Target, the Pseudomonas type II toxin-antitoxin system HigB family toxin: MKLLGIKKLASLKGESVLIDRWVSSWVSEVTHASWKQANDVSEQFPTVTVVDGELYSFSIERTGIEVWLKIAFAQGIAIITELSRKP

Starting minibinder: QNNYGFLKNEKSKKLYLKAKKIIEEYLKEKGLEPPKDLDQLLIFIYSLYAEKGEGKELAKKAIEILDEILKNSKYKDIVEELKELIKQ

Predicted structure:
Amino acid sequence: MKLLGIKKLASLKGESVLIDRWVSSWVSEVTHASWKQANDVSEQFPTVTVVDGELYSFSIERTGIEVWLKIAFAQGIAIITELSRKP
Amino acid sequence: QNNYGFLKNEKSKKLYLKAKKIIEEYLKEKGLEPPKDLDQLLIFIYSLYAEKGEGKELAKKAIEILDEILKNSKYKDIVEELKELIKQ
């Protein structure tokens, strides 16, 4: 997938080793993925939250941080729309 | 989440619709559905940039319009990324 909005993840850099590794791995997996449909996302990331057919939320385990991704499967493009943090 | 704050300003609303129309007319010619929101509009602008030929110019026109209305928004980074790619 072509991934847009990677700069949003810069705010997480250096927060913890766990977060840095998760972000690096996640970006690598997304950019190398060839997702054709929603099921492909869930097969690769079984814990992904599917908000609707195009919007997905990836939780960074035990941090309360979620990465929100909108996916255009026909175009092979994904965009990071938001980071959120649980209080 | 759609951010419609810029749509409250009539000047910004006109600019948004102008950029959207450029992309929609091209997509319609290709038999594709129009973008449903700003996120899809930005995705399609990248997609058109990545194509050979006329799509690149349309993407450039659209992002230049959007830069004016989105430069102080949560989309600033994405708009900057697209502008940088299109310059190359």
């Amino acid at each position: 997938m072509k991934l847009l909005g990677i700069k949003k993840l810069a705010s997480l850099k250096g927060e913890s080793v766990l977060i840095d590794r998760w972000v690096s791995s996640w970006v690598s997996e997304v950019t190398h993925a060839s997702w054709k449909q929603a099921n492909d996302v869930s097969e690769q990331f079984p814990t992904v939250t599917v908000v609707d057919g195009e919007l997905y939320s990836f939780s960074i385990e035990r941090t309360g941080i979620e990465v929100w991704l909108k996916i255009a499967f026909a175009q092979g493009i994904a965009i990071i729309t938001e980071l959120s943090r649980k209080p | 989440q759609n951010n419609y704050g810029f749509l409250k300003n009539e000047k910004s609303k006109k600019l948004y619709l102008k950029a959207k129309k450029i992309i929609e007319e091209y997509l319609k010619e290709k038999g594709l559905e129009p973008p449903k929101d700003l996120d899809q509009l930005l995705i399609f602008i990248y997609s058109l940039y990545a194509e050979k030929g006329e799509g690149k110019e349309l993407a450039k026109k659209a992002i230049e319009i959007l830069d004016e209305i989105l430069k102080n928004s949560k989309y600033k980074d994405i708009v900057e990324e697209l502008k940088e790619l299109i310059k190359q």

All structures and outcomes below were computed predictions, and none was checked by experiment.

## Mutant 1

When F44->W was modeled in the starting design, the complex was stabilized. Both rings lay against target Q75 from binder helix 2, and the larger indole probably covered it better. Binder K36 lost its salt bridge to target E54, and binder D39 its contact with target T81. This mutant became the template, the base for further edits.

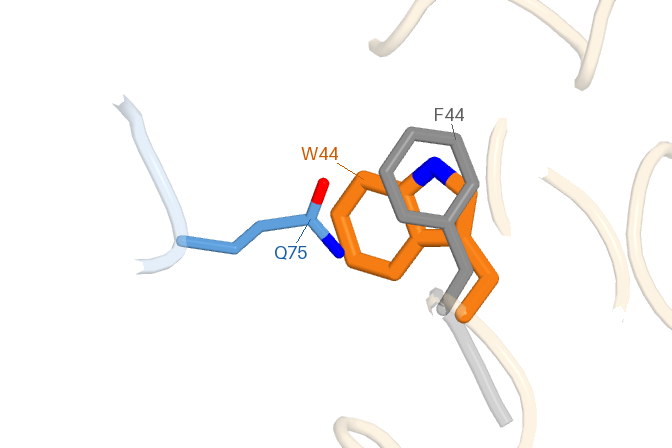
F44->W beside target Q75, with the old side chain gray, the new one orange and target residues blue. In every panel, a dashed line is a polar contact in that particular model; the discussion ignores those that don't recur across predictions.

## Mutant 2

When D37->E and W44->R were introduced into the template, predicted binding was greatly weakened. The binder could not be placed reliably. Loop residue D37 had paired with target K70, and W44 had covered target Q75, so either the longer acid or the lost ring could have been responsible.

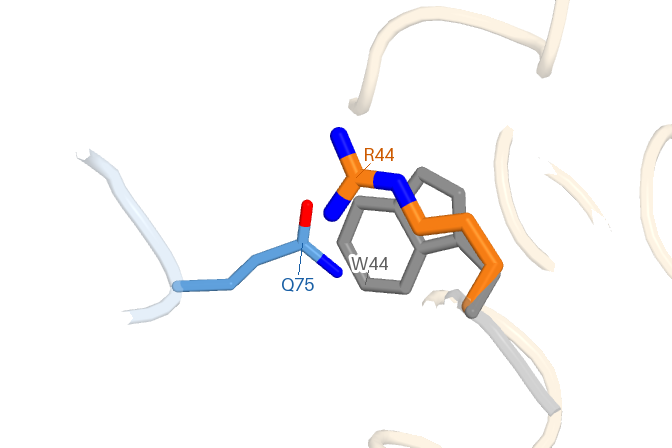
W44->R near target Q75, overlaid on the template's pose.

## Mutant 3

The next edit, K36->R, tended to leave predicted binding alone. Arginine formed a salt bridge to target E54 that the template's lysine lacked, but an ion pair on a loop may gain little in competition with water. The template was kept.

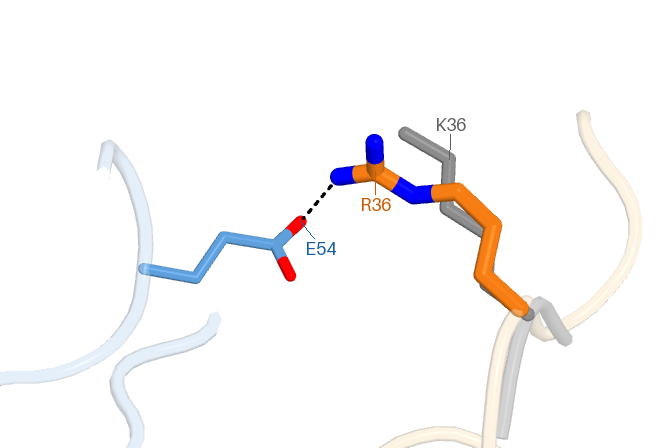
K36->R beside target E54.

## Mutant 4

Tested together, L42->Y and I78->K came out far behind the template in the prediction, with no dependable docking. Binder L42 in helix 2 and I78 in helix 4 had both rested on I79 in a target strand. A bulky phenol and a charged amine plausibly suited that greasy spot poorly, though their effects were not separated.

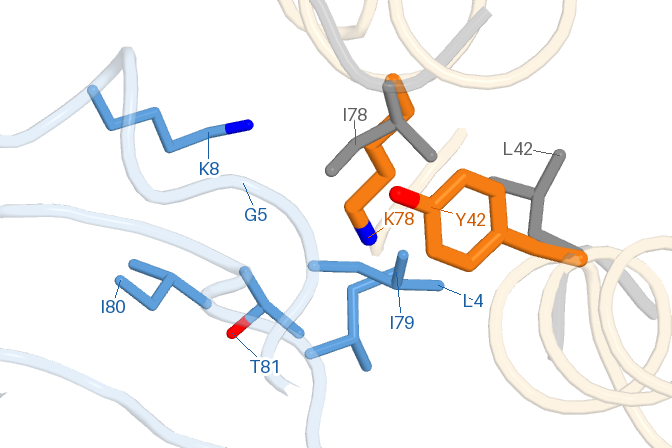
I78->K and L42->Y around target L4, K8 and I79, overlaid on the template's pose.

## Mutant 5

With L42->E, K74->E, D77->A and E81->D in place, the modeled binder appeared to underperform the template badly. Its position became uncertain. The edits put an acid by hydrophobic target I79, reversed the charge paired with target E82, removed the partner of target K8, and shortened the side chain reaching target L4 and the G5 backbone. None could be blamed individually.

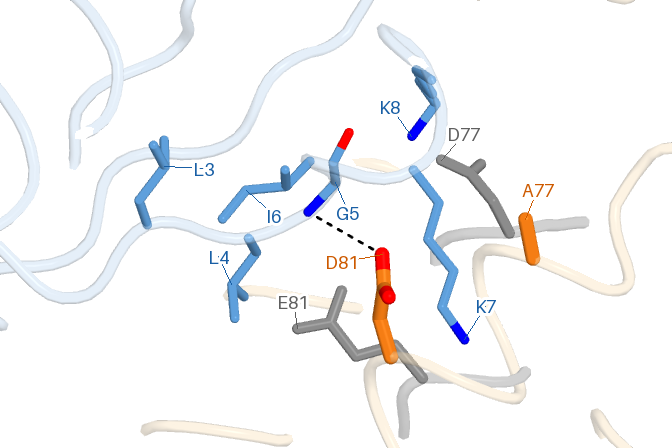
E81->D and D77->A along target L3 through K8.

## Mutant 6

When L32->I, Q40->E, W44->I and S47->G were modeled, the complex was strongly destabilized. No trustworthy arrangement emerged. Binder Q40 had hydrogen-bonded to target E54, which an acid might repel, while W44 and S47 had both engaged target Q75. Glycine may also have loosened helix 2. Binder L32 had made no lasting contact.

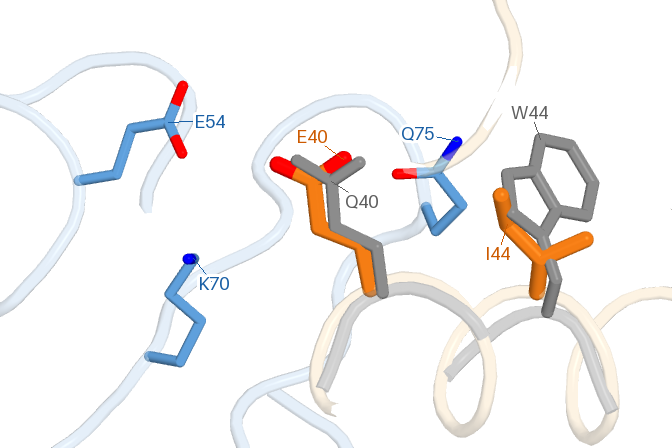
Q40->E and W44->I near target E54, K70 and Q75.

## Mutant 7

When K36->R and S47->Q were introduced, predicted binding improved. Arginine again paired with target E54. In helix 2, glutamine kept the serine's hydrogen bond to target Q75 and also lay against that residue. Since K36->R alone had been neutral, the longer side chain at 47 probably supplied the gain. Both edits entered the template.

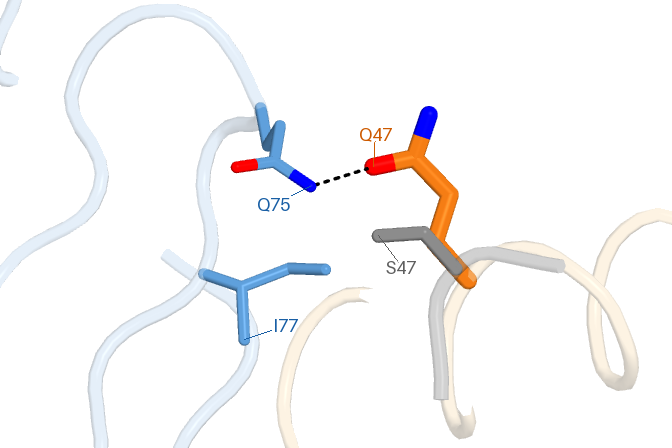
S47->Q beside target Q75 and I77.

## Mutant 8

The combination of D39->W, Q40->H, W44->T and Y46->Q tended to worsen predicted binding severely, leaving the docking unresolved. All four lay in helix 2. They removed a salt bridge to target K70, changed the partner of target E54, and stripped away the rings that had met target Q75 and target K2, L4 and I77. Losing both rings was a plausible but unisolated cause.

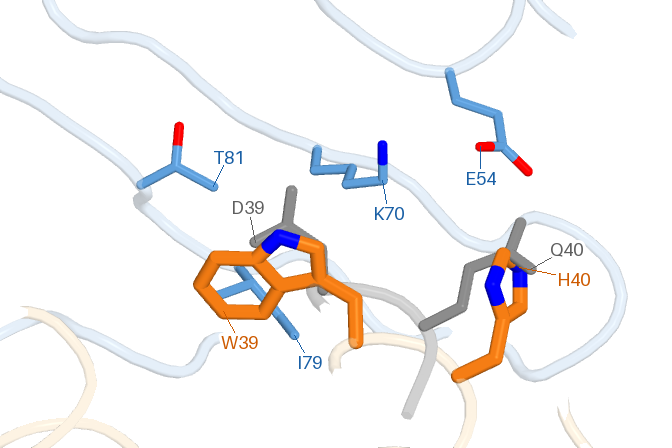
D39->W and Q40->H near target E54, K70, I79 and T81.

## Mutant 9

When tested, N9->D with I45->V came out about level with the template in the prediction. Neither loop position 9 nor helix 2 position 45 held onto the target before or after, which probably explained the tolerance. The edits were not retained.

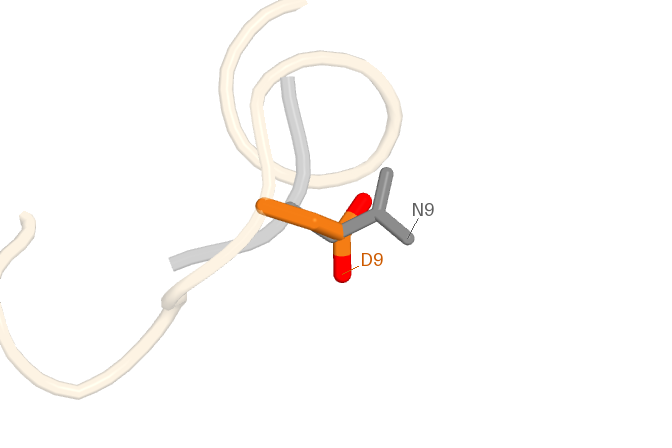
N9->D, with no target residue near enough to draw.

## Mutant 10

With D39->A in place, the modeled binder appeared to underperform the template. Alanine still touched target K70 but could not form the salt bridge, and binder D77 also lost its bridge to target K8. New links from binder E81 to the target I6 backbone and binder E84 to target K7 apparently did not compensate.

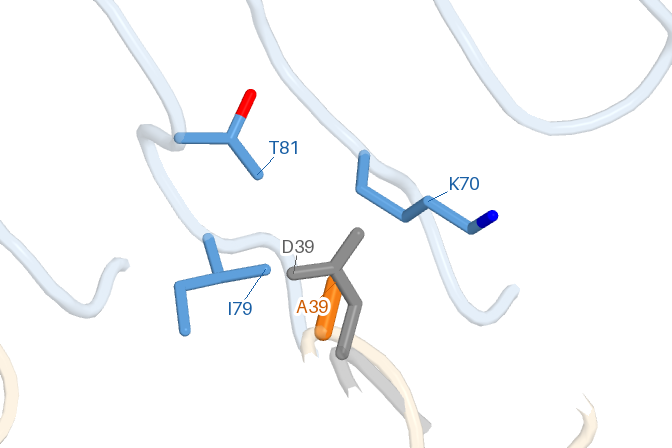
D39->A beside target K70, I79 and T81.

## Mutant 11

When D37->F was modeled, the complex was markedly destabilized. The aspartate's salt bridge to target K70 disappeared, and the phenyl ring found no lasting partner, although binder I78 gained contact with target K8. Together with mutant 10, this suggested that target K70 favored having both binder acids nearby.

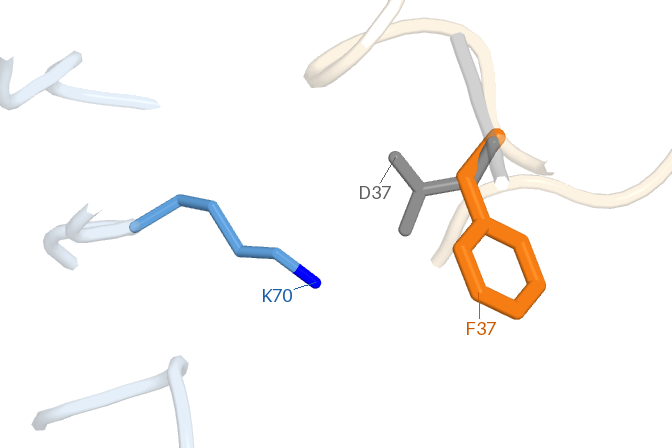
D37->F near target K70.

## Mutant 12

When W44->N was introduced, predicted binding fell sharply. The small amide lost hold of target Q75, and binder Q40 lost its hydrogen bond to target E54, while binder Q47 picked up target I77. The broad ring had probably helped seat helix 2 as a whole.

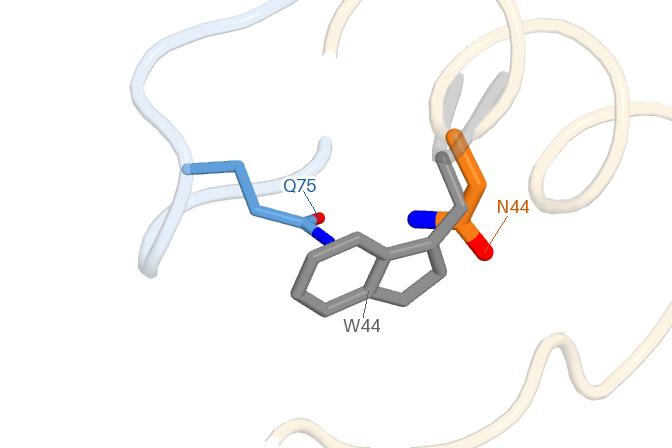
W44->N near target Q75.

## Mutant 13

The set Q1->V, D39->W, W44->N and Q47->N tended to worsen predicted binding. Binder W39 spread over target K70, I79 and T81 but offered no charge. N44 only grazed target Q75, N47 left it for target I77, and V1 stayed unengaged. Salt bridges to target E82 and K8 vanished, while binder E84 paired with target K7 and binder I78 reached target L4. The drop was smaller than with W44->N alone, perhaps because of the added surface at 39.

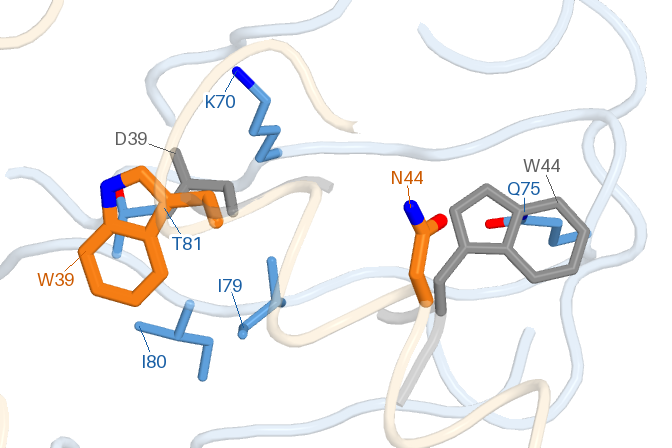
D39->W and W44->N near target K70, Q75, I79 and T81.

## Mutant 14

Tested as a group, D39->N, I43->E, D77->P and E81->F came out far behind the template in the prediction, without a credible bound position. Binder I43 had nestled among target A72, I77 and I79, a likely hostile setting for a carboxylate. The other edits removed partners of target K70, K8 and the G5 backbone, and proline may have distorted helix 4.

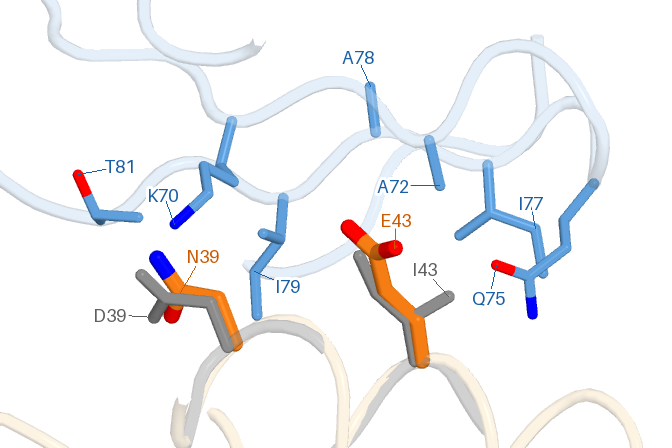
I43->E and D39->N near target K70, A72, I77 and I79, overlaid on the template's pose.

## Mutant 15

With L15->E, R36->N, D39->E and Q40->H in place, the modeled binder appeared to outbind the template. E39 kept the salt bridge to target K70 and stretched to target I79 and T81. H40 kept the hydrogen bond to target E54 and added contact with target K70. N36 gave up the bridge to target E54, and position 15 in helix 1 stayed outside the interface. The helix 2 pair seemed the likeliest source of the gain, though no mutant isolated it. All four edits were carried forward.

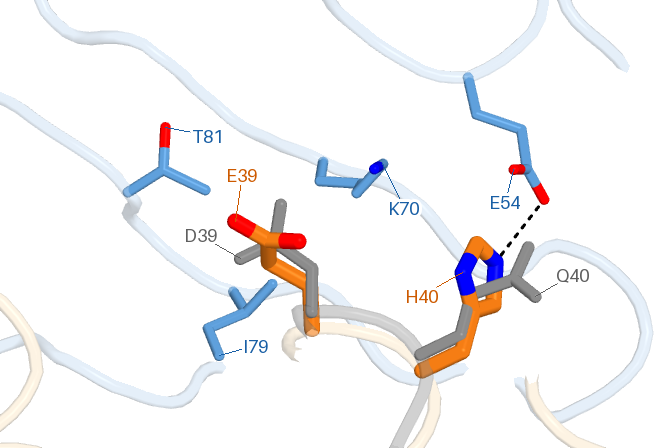
D39->E and Q40->H beside target E54, K70, I79 and T81.

## Mutant 16

When L27->A, E39->D, H40->D and Q47->S were modeled, the complex was heavily destabilized. Binder D39 lost target I79 and the salt bridge to target K70. D40 took over that bridge but sat close to the like charge of target E54. S47 merely brushed target Q75 and I77, binder E81 slipped off target L4, and position 27 touched the target in neither form. Repulsion and shorter reach probably both contributed. The template was kept.

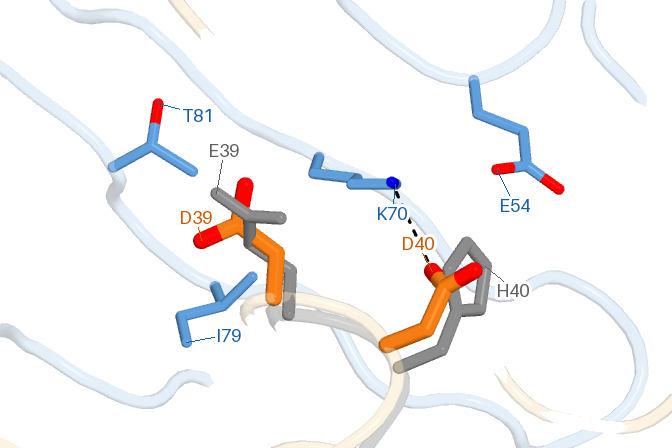
E39->D and H40->D beside target E54, K70, I79 and T81.

## What the predictions favored

Mutant 15 was the best design overall, with a confidently modeled interface and predicted binding far better than the start. It differed from the start by L15->E, K36->N, D39->E, Q40->H, F44->W and S47->Q.

Final sequence: QNNYGFLKNEKSKKEYLKAKKIIEEYLKEKGLEPPNDLEHLLIWIYQLYAEKGEGKELAKKAIEILDEILKNSKYKDIVEELKELIKQ

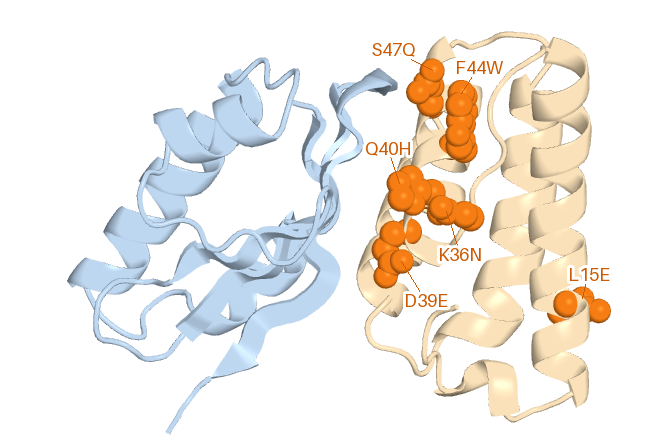
The final complex, with the target pale blue, the binder pale orange and side chains changed from the start as orange spheres.

The predictions favored a hydrophobic center, with binder L42, I43 and I78 over target I79, I43 also meeting target A72 and I77, and binder Y46 against target K2, L4 and I77. These positions were changed only in combinations, so their individual weights remained uncertain. Target Q75 was best served by a large aromatic at binder 44 and a long hydrogen-bonding side chain at 47.

Around that center, the predictions favored acids at binder 37 and 39 for target K70, and an uncharged hydrogen-bonding residue at 40 for target E54. The best design also kept binder K74 paired with target E82, D77 with target K8, and E81 against target L4 and the G5 backbone. A salt bridge from binder 36 appeared dispensable. The predictions argued against charges in the hydrophobic center, an acid facing target E54, removal of either acid by target K70, and loss of the ring at 44.